Client: The target is DNA-binding protein VF530 from Photobacterium: MIEEQQNNPLHGLKLEVLLTELIDFYGWEILGTAMRFHCFNTNPTLEGCVKFFRKTEWAREKLENFYLSRFKRMPRASEAEFSLPPRKRTFAVGILPREPMVLTVESIELSQAKAASAHKERSRGPRRR

The starting antibody Fv, numbered sequentially along each chain, is: VH: QVQLQESGPGLVKPSETLSLTCTVSGFSVGSYRWHWVRQAPGKGLEWLGVIGLLGSTKYNTPFTSRLTISVDTSKNQFSLKLSSVTAADTAVYYCARGGGRSFDHWGQGTLVTVSS VL: EIVLTQSPDFQSVTPKEKVTITCRASQSVSSFLHWYQQKPDQSPKLLIKHASTLQSGIPSRFSGSGSGTDFTLTINSLEAEDAATYYCQQGHSYPYTFGQGTKLEIK

Computed backbone of the complex, before any changes:
């Protein structure tokens, strides 16, 4: 039976398959740089990662957000759905997955440095809301 | 460091089955996609097929009826069998690791000659 | 099946010159076009992944550009060790395919 209401690439996607797609495209080094999980960085295996993400819901949600935003390049969650787990979100008819974002260690580190700099500027004093 | 090594008979008779094994070191064979690519003498590269992390396979169209790729996780190996070979199957056979829809590590290759 | 056509098939080049090799796909492959170098009696070596990402250990004189159907590999200031056959490969859809190759020789 098929649910016609959701255009969510995570729907029906098993965790093992999700991880397989990410590992195949990005590799362990890129995943470990983007998401600092021990299971990506220390003797990584698919089985070990599956076990970790099954036990650790917040980490699984981070993985799922990465899948939607980087691998499938889906739009950001609406305000109505922002608090939902990524797997439970819906997308409008006609919003389709796009080709995966190409990432390098360098591009991730640059993006992380820009985010850290922007955060410091906002937090240096009571400035903006 | 990932290393790949092809092994198998260098001479195969016509109509028989070509059988090769790729031994993987440095990473678990279960953590990547693995490909076979061949190159006839003096010719270009030809992709044969792939086996994925979950054991699914995809073969290039001319080989769908003759090619089998399999994995043996206990030996950290993956294998190729090509049935009903002819002289046209004479080539250097490479095993390769998939990464980002490319081939980021290659074995050194093994020449297989199909001849009586 | 996506056909990749390289140009030229063969080129004899003076050291220190700039070399450009093109690869044209029969349909869009987005950025999933890769370049390999193969020296005589050696395995192919990945030079550039995803059109423009230079691989670790590859000299900076190599670069790649393009997207969609038209791609270019550039060697700035060719060196003698660059004599090899160069292949493009698409990873957009199965079956993965290679261009026919471009053989570079050094004068």
């Amino acid at each position: 039976m098929i649910e016609e209401q959701q255009n969510n690439p995570l729907h029906g996607l098993k965790l093992e398959v999700l991880l397989t797609e990410l590992i195949d495209f990005y590799g362990w080094e890129i995943l470990g740089t983007a998401m600092r999980f021990h299971c990506f960085n220390t003797n990584p295996t698919l089985e070990g990662c599956v076990k970790f993400f099954r036990k650790t819901e917040w980490a699984r949600e981070k993985l799922e957000n990465f899948y939607l935003s980087r691998f499938k390049r889906m739009p950001r969650a609406s305000e109505a759905e922002f608090s939902l787990p990524p797997r439970k979100r819906t997308f409008a008819v006609g919003i389709l997955p796009r080709e995966p974002m190409v990432l390098t260690v360098e591009s991730i580190e640059l993006s992380q440095a820009k985010a850290a700099s922007a955060h410091k500027e906002r937090s240096r004093g009571p400035r903006r809301r | 460091q990932v290393q790949l090594q092809e092994s198998g008979p260098g001479l195969v008779k016509p109509s028989e089955t070509l059988s090769l094994t790729c031994t993987v070191s440095g990473f678990s064979v279960g953590s990547y996609r693995w490909h076979w690519v061949r190159q006839a003498p003096g010719k270009g590269l030809e992709w044969l097929g792939v086996i994925g992390l979950l054991g699914s396979t995809k073969y290039n169209t001319p080989f769908t009826s003759r090619l089998t790729i399999s994995v043996d996780t206990s030996k950290n190996q993956f294998s190729l069998k090509l049935s009903s070979v002819t002289a046209a199957d004479t080539a250097v056979y490479y095993c390769a690791r998939g990464g980002g829809r490319s081939f980021d590590h290659w074995g050194q290759g093994t020449l297989v000659t199909v001849s009586s | 099946e996506i056909v990749l056509t390289q140009s030229p098939d063969f080129q004899s080049v003076t050291p220190k010159e700039k070399v450009t090799i093109t690869c044209r796909a029969s349909q869009s492959v987005s950025s999933f076009l890769h370049w390999y170098q193969q020296k005589p009696d050696q395995s192919p070596k990945l030079l550039i992944k995803h059109a423009s990402t230079l691989q670790s250990g590859i000299p900076s004189r190599f670069s790649g550009s393009g997207s969609g159907t038209d791609f270019t590999l550039t060697i700035n200031s060719l060196e003698a060790e660059d004599a090899a056959t160069y292949y493009c490969q698409q990873g957009h859809s199965y079956p993965y395919t290679f261009g026919q190759g471009t053989k570079l020789e050094i004068k």

Consultant: All structures and binding effects here are computed predictions, not experimental measurements.

Client: What does VH Ser31Asp do?

Consultant: Predicted affinity decreases sharply. Ser31 in CDR-H1 rests against target Trp28, and the mutant has no reliable pose. A charge beside that ring may be costly in this parent.

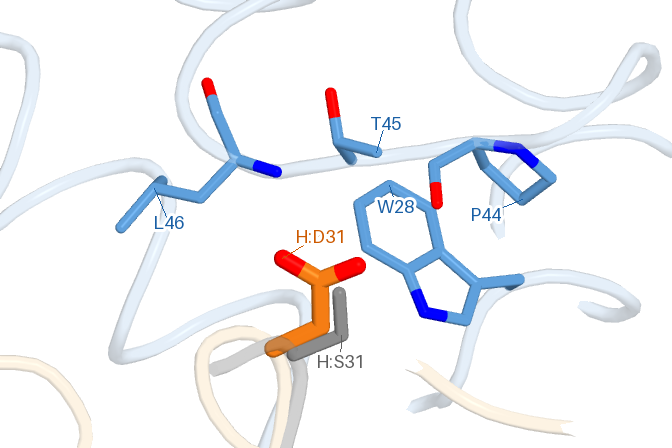
VH Ser31Asp is overlaid on the parent's pose, with the old side chain gray, the new orange, and target Trp28, Pro44, Thr45 and Leu46 blue. Dashes in these pictures mark polar contacts in a single prediction; the description keeps to bonds found in a majority of the models.

Client: And VL Phe32Lys, in CDR-L1?

Consultant: It is far inferior by the score. The ring lies against target Phe25, Glu99 and Pro100. Lysine cannot be placed confidently, and probably suits this largely nonpolar patch poorly.

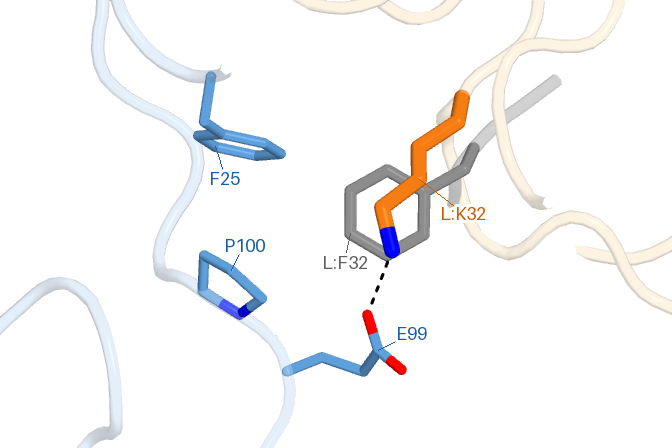
VL Phe32Lys is shown with target Phe25, Glu99 and Pro100.

Client: What about VL Thr53Phe?

Consultant: That is expected to hurt. This CDR-L2 threonine only grazes target Val102 and Thr104. A ring may not fit, though the mutant's pose is too uncertain to tell.

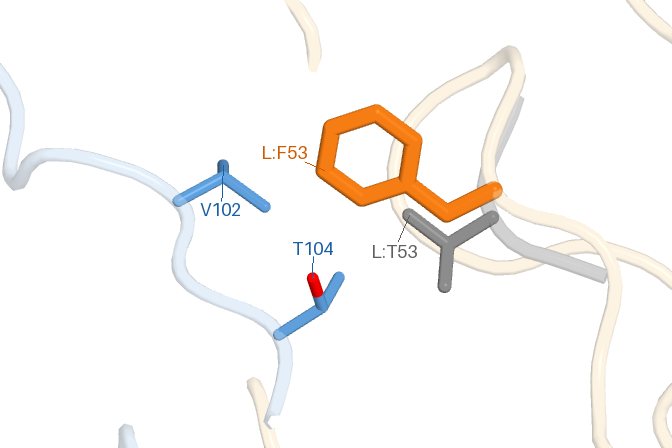
VL Thr53Phe appears beside target Val102 and Thr104.

Client: Suppose VH Gly100Phe comes with VL His92Arg?

Consultant: The modelled interface deteriorates badly, leaving no dependable pose. Gly100 in CDR-H3 hydrogen-bonds backbone to backbone with target Asp24 and Phe25, while His92 in CDR-L3 brushes target Glu99. Bulk could block the close backbone approach, but either swap may be responsible.

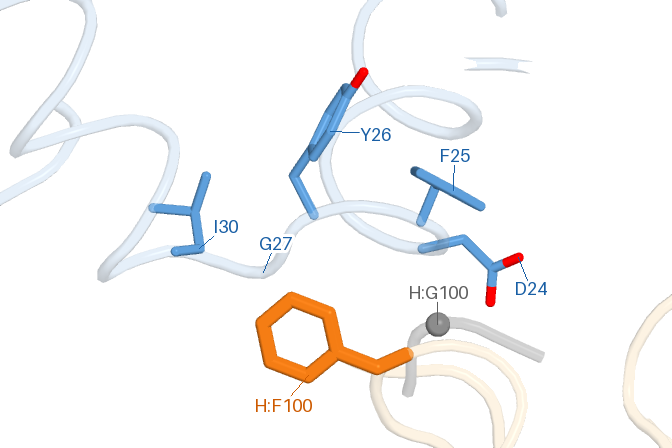
VH Gly100Phe is shown with target Asp24, Phe25, Tyr26, Gly27 and Ile30.

Client: How does VH Leu53Asn fare?

Consultant: Predicted affinity decreases. Leu53 in CDR-H2 nestles against target Thr20, Ile23 and Leu46. The mutant's placement is uncertain, but a polar amide is probably a poor substitute on that greasy surface.

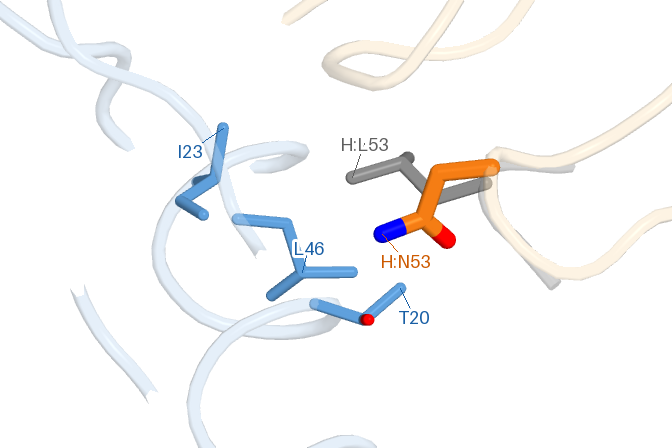
VH Leu53Asn is overlaid on the parent's pose near target Thr20, Ile23 and Leu46.

Client: And VL Phe32Leu?

Consultant: The modelled interface improves, making this the parent. Leucine keeps target Phe25 but gives up Glu99 and Pro100. Elsewhere, VL Ser30 reaches target Glu99, VH Leu54 gains target Thr20, and VH Arg101 leaves target Pro100. Given the lysine result, nonpolar character seems to matter more than a ring.

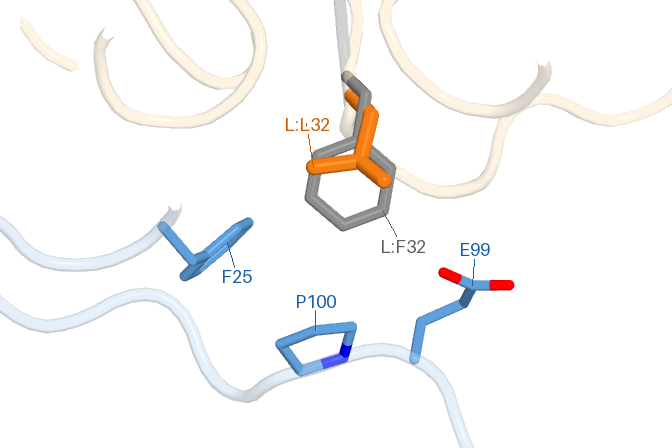
VL Phe32Leu appears with target Phe25, Glu99 and Pro100.

Client: What happens with VH Arg33Ser?

Consultant: It is superior by the score and carried forward. In CDR-H1, arginine's packing and salt bridge with target Asp24 give way to a serine hydrogen bond, while VH Leu54 loses target Thr20. These contacts don't readily explain the gain; perhaps confining and desolvating arginine costs more than its bridge repays.

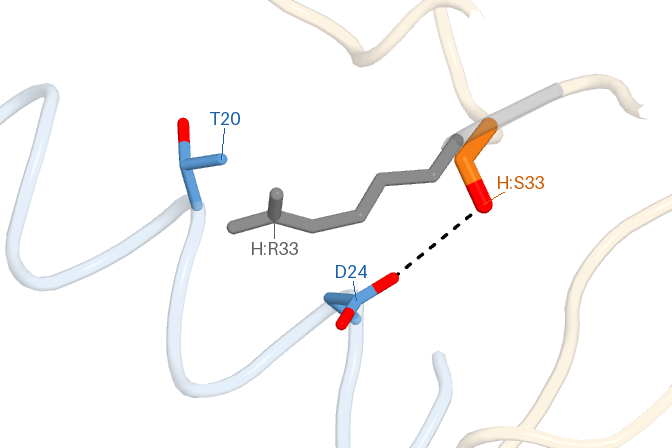
VH Arg33Ser is shown beside target Thr20 and Asp24.

Client: How about VH Leu53Tyr with VL His50Glu?

Consultant: The pair is expected to hurt greatly. Leu53 covers target Thr20, Ile23 and Leu46, and His50 in CDR-L2 meets target Phe25 and Val102. No trustworthy pose emerges. Tyrosine's bulk or glutamate's charge could each disturb nonpolar packing.

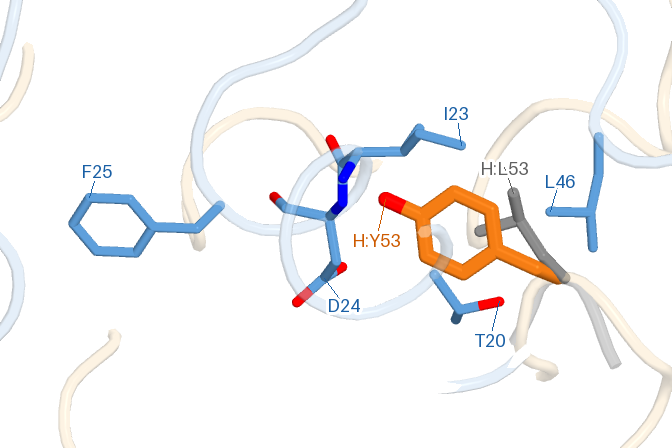
VH Leu53Tyr is overlaid on the parent's pose among target Thr20, Ile23, Asp24, Phe25 and Leu46.

Client: And VH Gly30Ser together with VH Ser31Asp?

Consultant: Predicted affinity increases, and both join the parent. Gly30 has no steady contact, whereas serine skims target Leu46. Asp31 keeps this parent's backbone hydrogen bond to target Trp28. Its packing shifts from target Trp28 to Thr45, and its hydrogen bond to the target backbone moves from Pro44 to Leu46.

VH Leu54 regains target Thr20 and VL Leu32 reaches target Val102. VH Ser33 and Gly100 lose their hydrogen bonds to target Asp24, and VL His50 leaves target Phe25. Since Ser31Asp alone is far inferior in the starting design, its effect apparently depends on VH Ser30, the intervening swaps, or both.

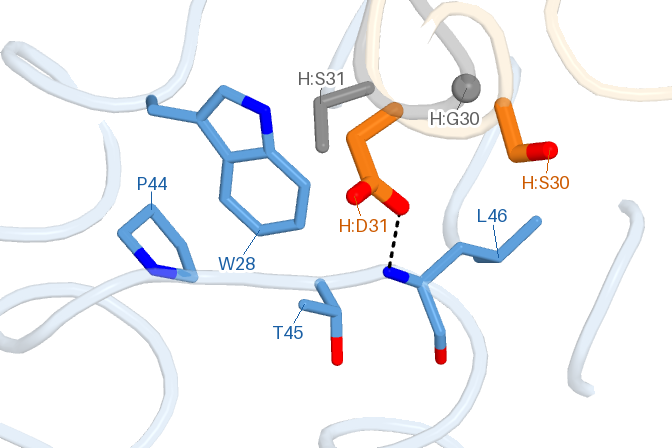
VH Gly30Ser and Ser31Asp appear with target Trp28, Pro44, Thr45 and Leu46.

Client: What of VH Asp31Arg plus VH Arg101Val?

Consultant: By the score, that mutant is far inferior, and its pose is unresolved. It reverses the charge beside target Thr45 and Leu46, and removes a CDR-H3 arginine that now bridges to target Asp24 and leans on Phe25. The effects cannot be separated.

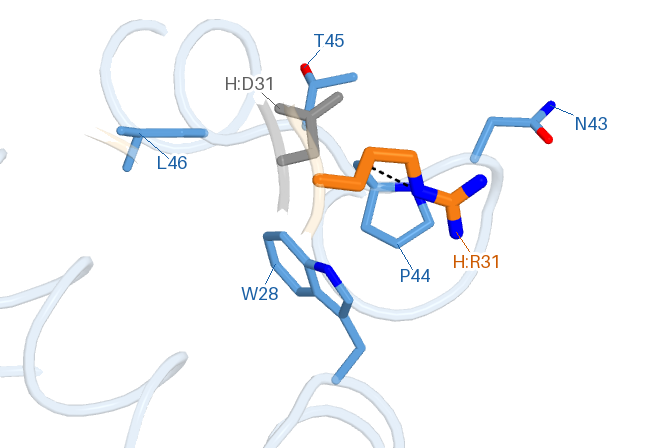
VH Asp31Arg is shown with target Trp28, Asn43, Pro44, Thr45 and Leu46.

Client: What does VH Leu53Pro do?

Consultant: The modelled interface deteriorates markedly. Proline keeps target Thr20 but loses Ile23 and Leu46, probably lacking leucine's reach. VH Gly100 recovers its backbone bond to target Asp24 and VL His92 meets target Glu99, without compensating.

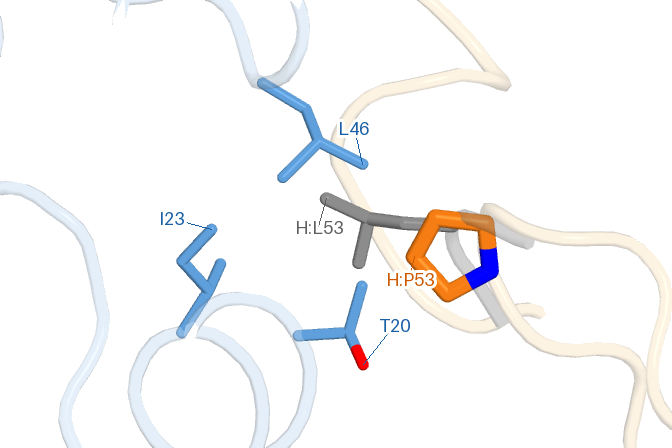
VH Leu53Pro appears beside target Thr20, Ile23 and Leu46.

Client: And next door, VH Leu54Lys?

Consultant: Predicted affinity decreases steeply. Leucine touches target Glu16, Val17, Thr20 and Leu46. Lysine adds a salt bridge to Glu16 but abandons Val17 and Leu46. VH Leu53 also loses target Thr20, while VL His50 gains target Ile30. The charge pair seems a poor trade for hydrophobic packing.

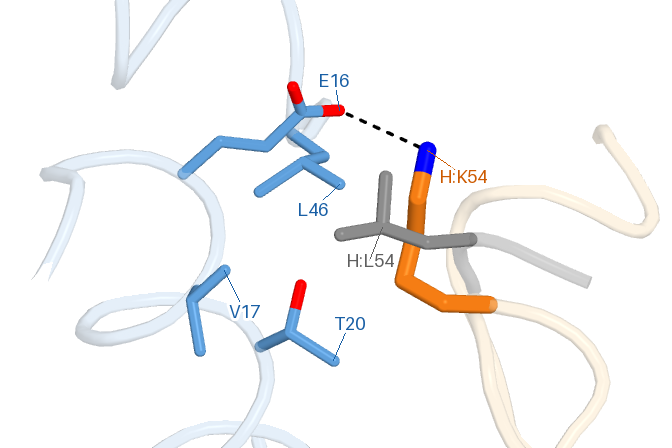
VH Leu54Lys is shown with target Glu16, Val17, Thr20 and Leu46.

Client: How does VL Ser30Ile compare?

Consultant: Predicted affinity is essentially unchanged, so the parent stays. Isoleucine in CDR-L1 turns a glancing touch on target Val102 into packing, and VL His92 picks up target Glu99. Extra contact need not bring a benefit.

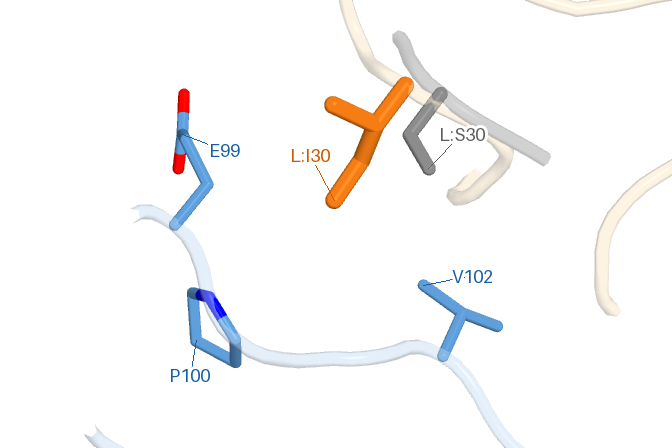
VL Ser30Ile appears near target Glu99, Pro100 and Val102.

Client: What about VH Ser102Asp with VL Tyr96Phe?

Consultant: Together they are expected to help, and both are kept. Neither position, in CDR-H3 and CDR-L3 respectively, steadily touches the target before or after. Elsewhere, VL framework Lys49 gains a salt bridge to target Glu29, VL His50 meets target Ile30, and VH Arg101 loses its bridge to target Asp24. The loops may settle differently, but neither swap can be credited alone.

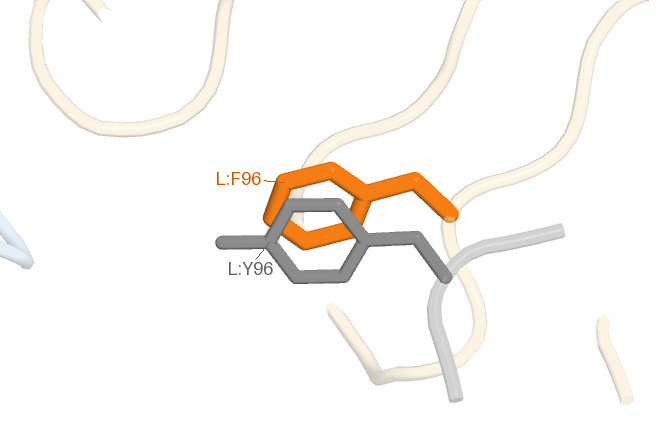
VL Tyr96Phe is shown with no target residue close enough to draw.

Client: And VH Leu54Gln with VH Arg101Met?

Consultant: A large decrease in predicted affinity follows. In the parent, Leu54 contacts target Glu16, Val17 and Thr20, and Arg101 rests on target Phe25. Either site could suffer, but the mutant gives no reliable pose to inspect.

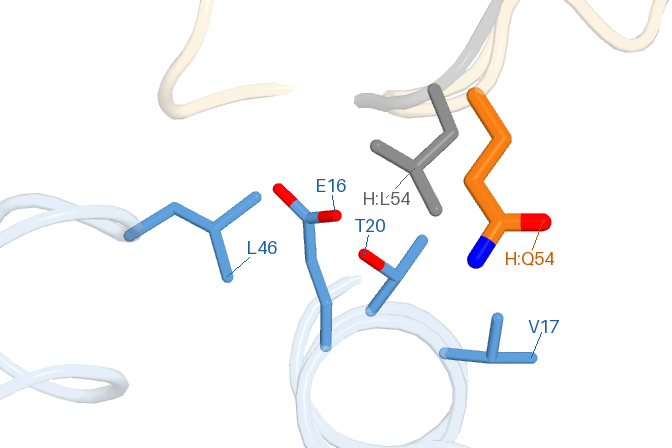
VH Leu54Gln is overlaid on the parent's pose near target Glu16, Val17, Thr20 and Leu46.

Client: Suppose VH Gly52Arg accompanies VH Leu53Asn?

Consultant: That is far inferior by the score, with no settled placement. Gly52 in CDR-H2 just reaches target Asp24, and Leu53 still covers target Thr20, Ile23 and Leu46. Asparagine alone is unfavorable in the starting design, and arginine may add crowding despite the nearby acid.

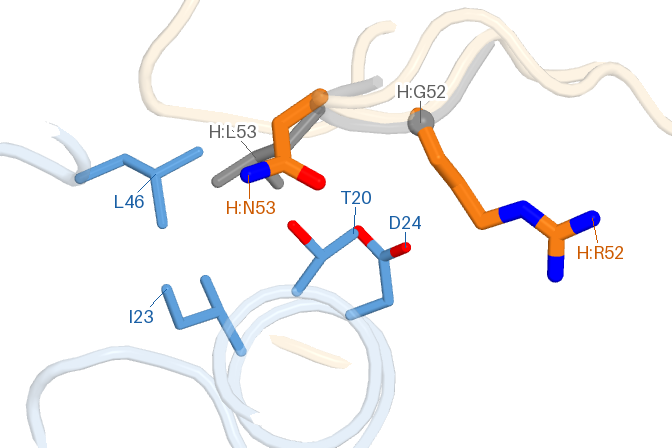
VH Gly52Arg and Leu53Asn are overlaid on the parent's pose beside target Thr20, Ile23, Asp24 and Leu46.

Client: And VH Leu54Asn by itself?

Consultant: It is expected to hurt substantially. Leucine's fit against target Glu16, Val17 and Thr20 gives way to an uncertain pose. As with lysine, a polar group seems unable to replace the hydrophobic one.

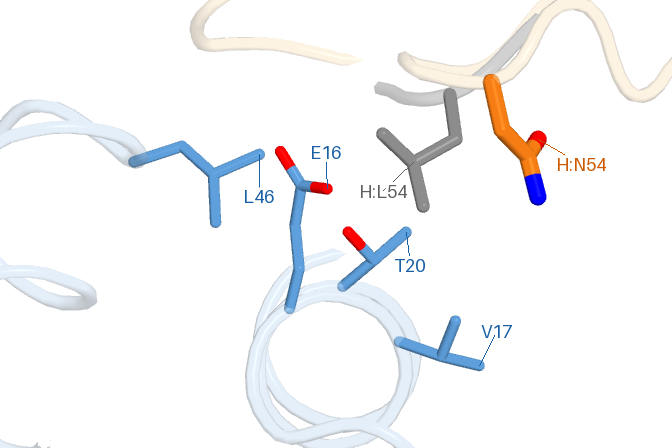
VH Leu54Asn is overlaid on the parent's pose with target Glu16, Val17, Thr20 and Leu46.

Client: Which design comes out best overall?

Consultant: It carries VH Gly30Ser, Ser31Asp, Arg33Ser and Ser102Asp, with VL Phe32Leu and Tyr96Phe. It is far superior to the start by the score, and its interface is confidently modelled: VH: QVQLQESGPGLVKPSETLSLTCTVSGFSVSDYSWHWVRQAPGKGLEWLGVIGLLGSTKYNTPFTSRLTISVDTSKNQFSLKLSSVTAADTAVYYCARGGGRDFDHWGQGTLVTVSS VL: EIVLTQSPDFQSVTPKEKVTITCRASQSVSSLLHWYQQKPDQSPKLLIKHASTLQSGIPSRFSGSGSGTDFTLTINSLEAEDAATYYCQQGHSYPFTFGQGTKLEIK

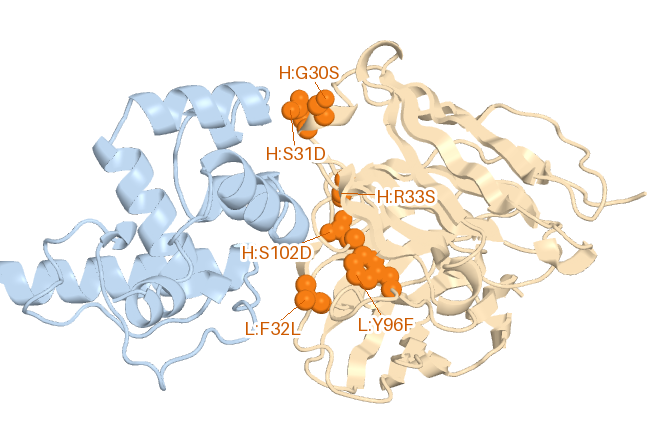
The whole complex shows the target in pale blue, the binder in pale orange, and side chains changed from the start as orange spheres.

Client: So what does this target want from a binder?

Consultant: The predictions most clearly favor leucine-like side chains at VH 53, against target Thr20, Ile23 and Leu46, and at VH 54, against target Glu16, Val17 and Thr20. VH Tyr32 and Arg101 cover target Trp28 and Phe25 respectively, though neither is swapped alone. VH Asp31 hydrogen-bonds to target Trp28 and Leu46, but is favored only alongside other swaps. At VH 33, small serine is preferred to arginine.

On VL, the predictions favor nonpolar Leu32 by target Val102, in a design where His50 meets target Ile30 and Thr104 and Lys49 pairs with target Glu29. They disfavor polar or charged replacements for the VH leucines, proline at VH 53, lysine at VL 32 and phenylalanine at VL 53. Bulk at VH Gly52 or Gly100 also looks risky, though that evidence comes only from paired swaps.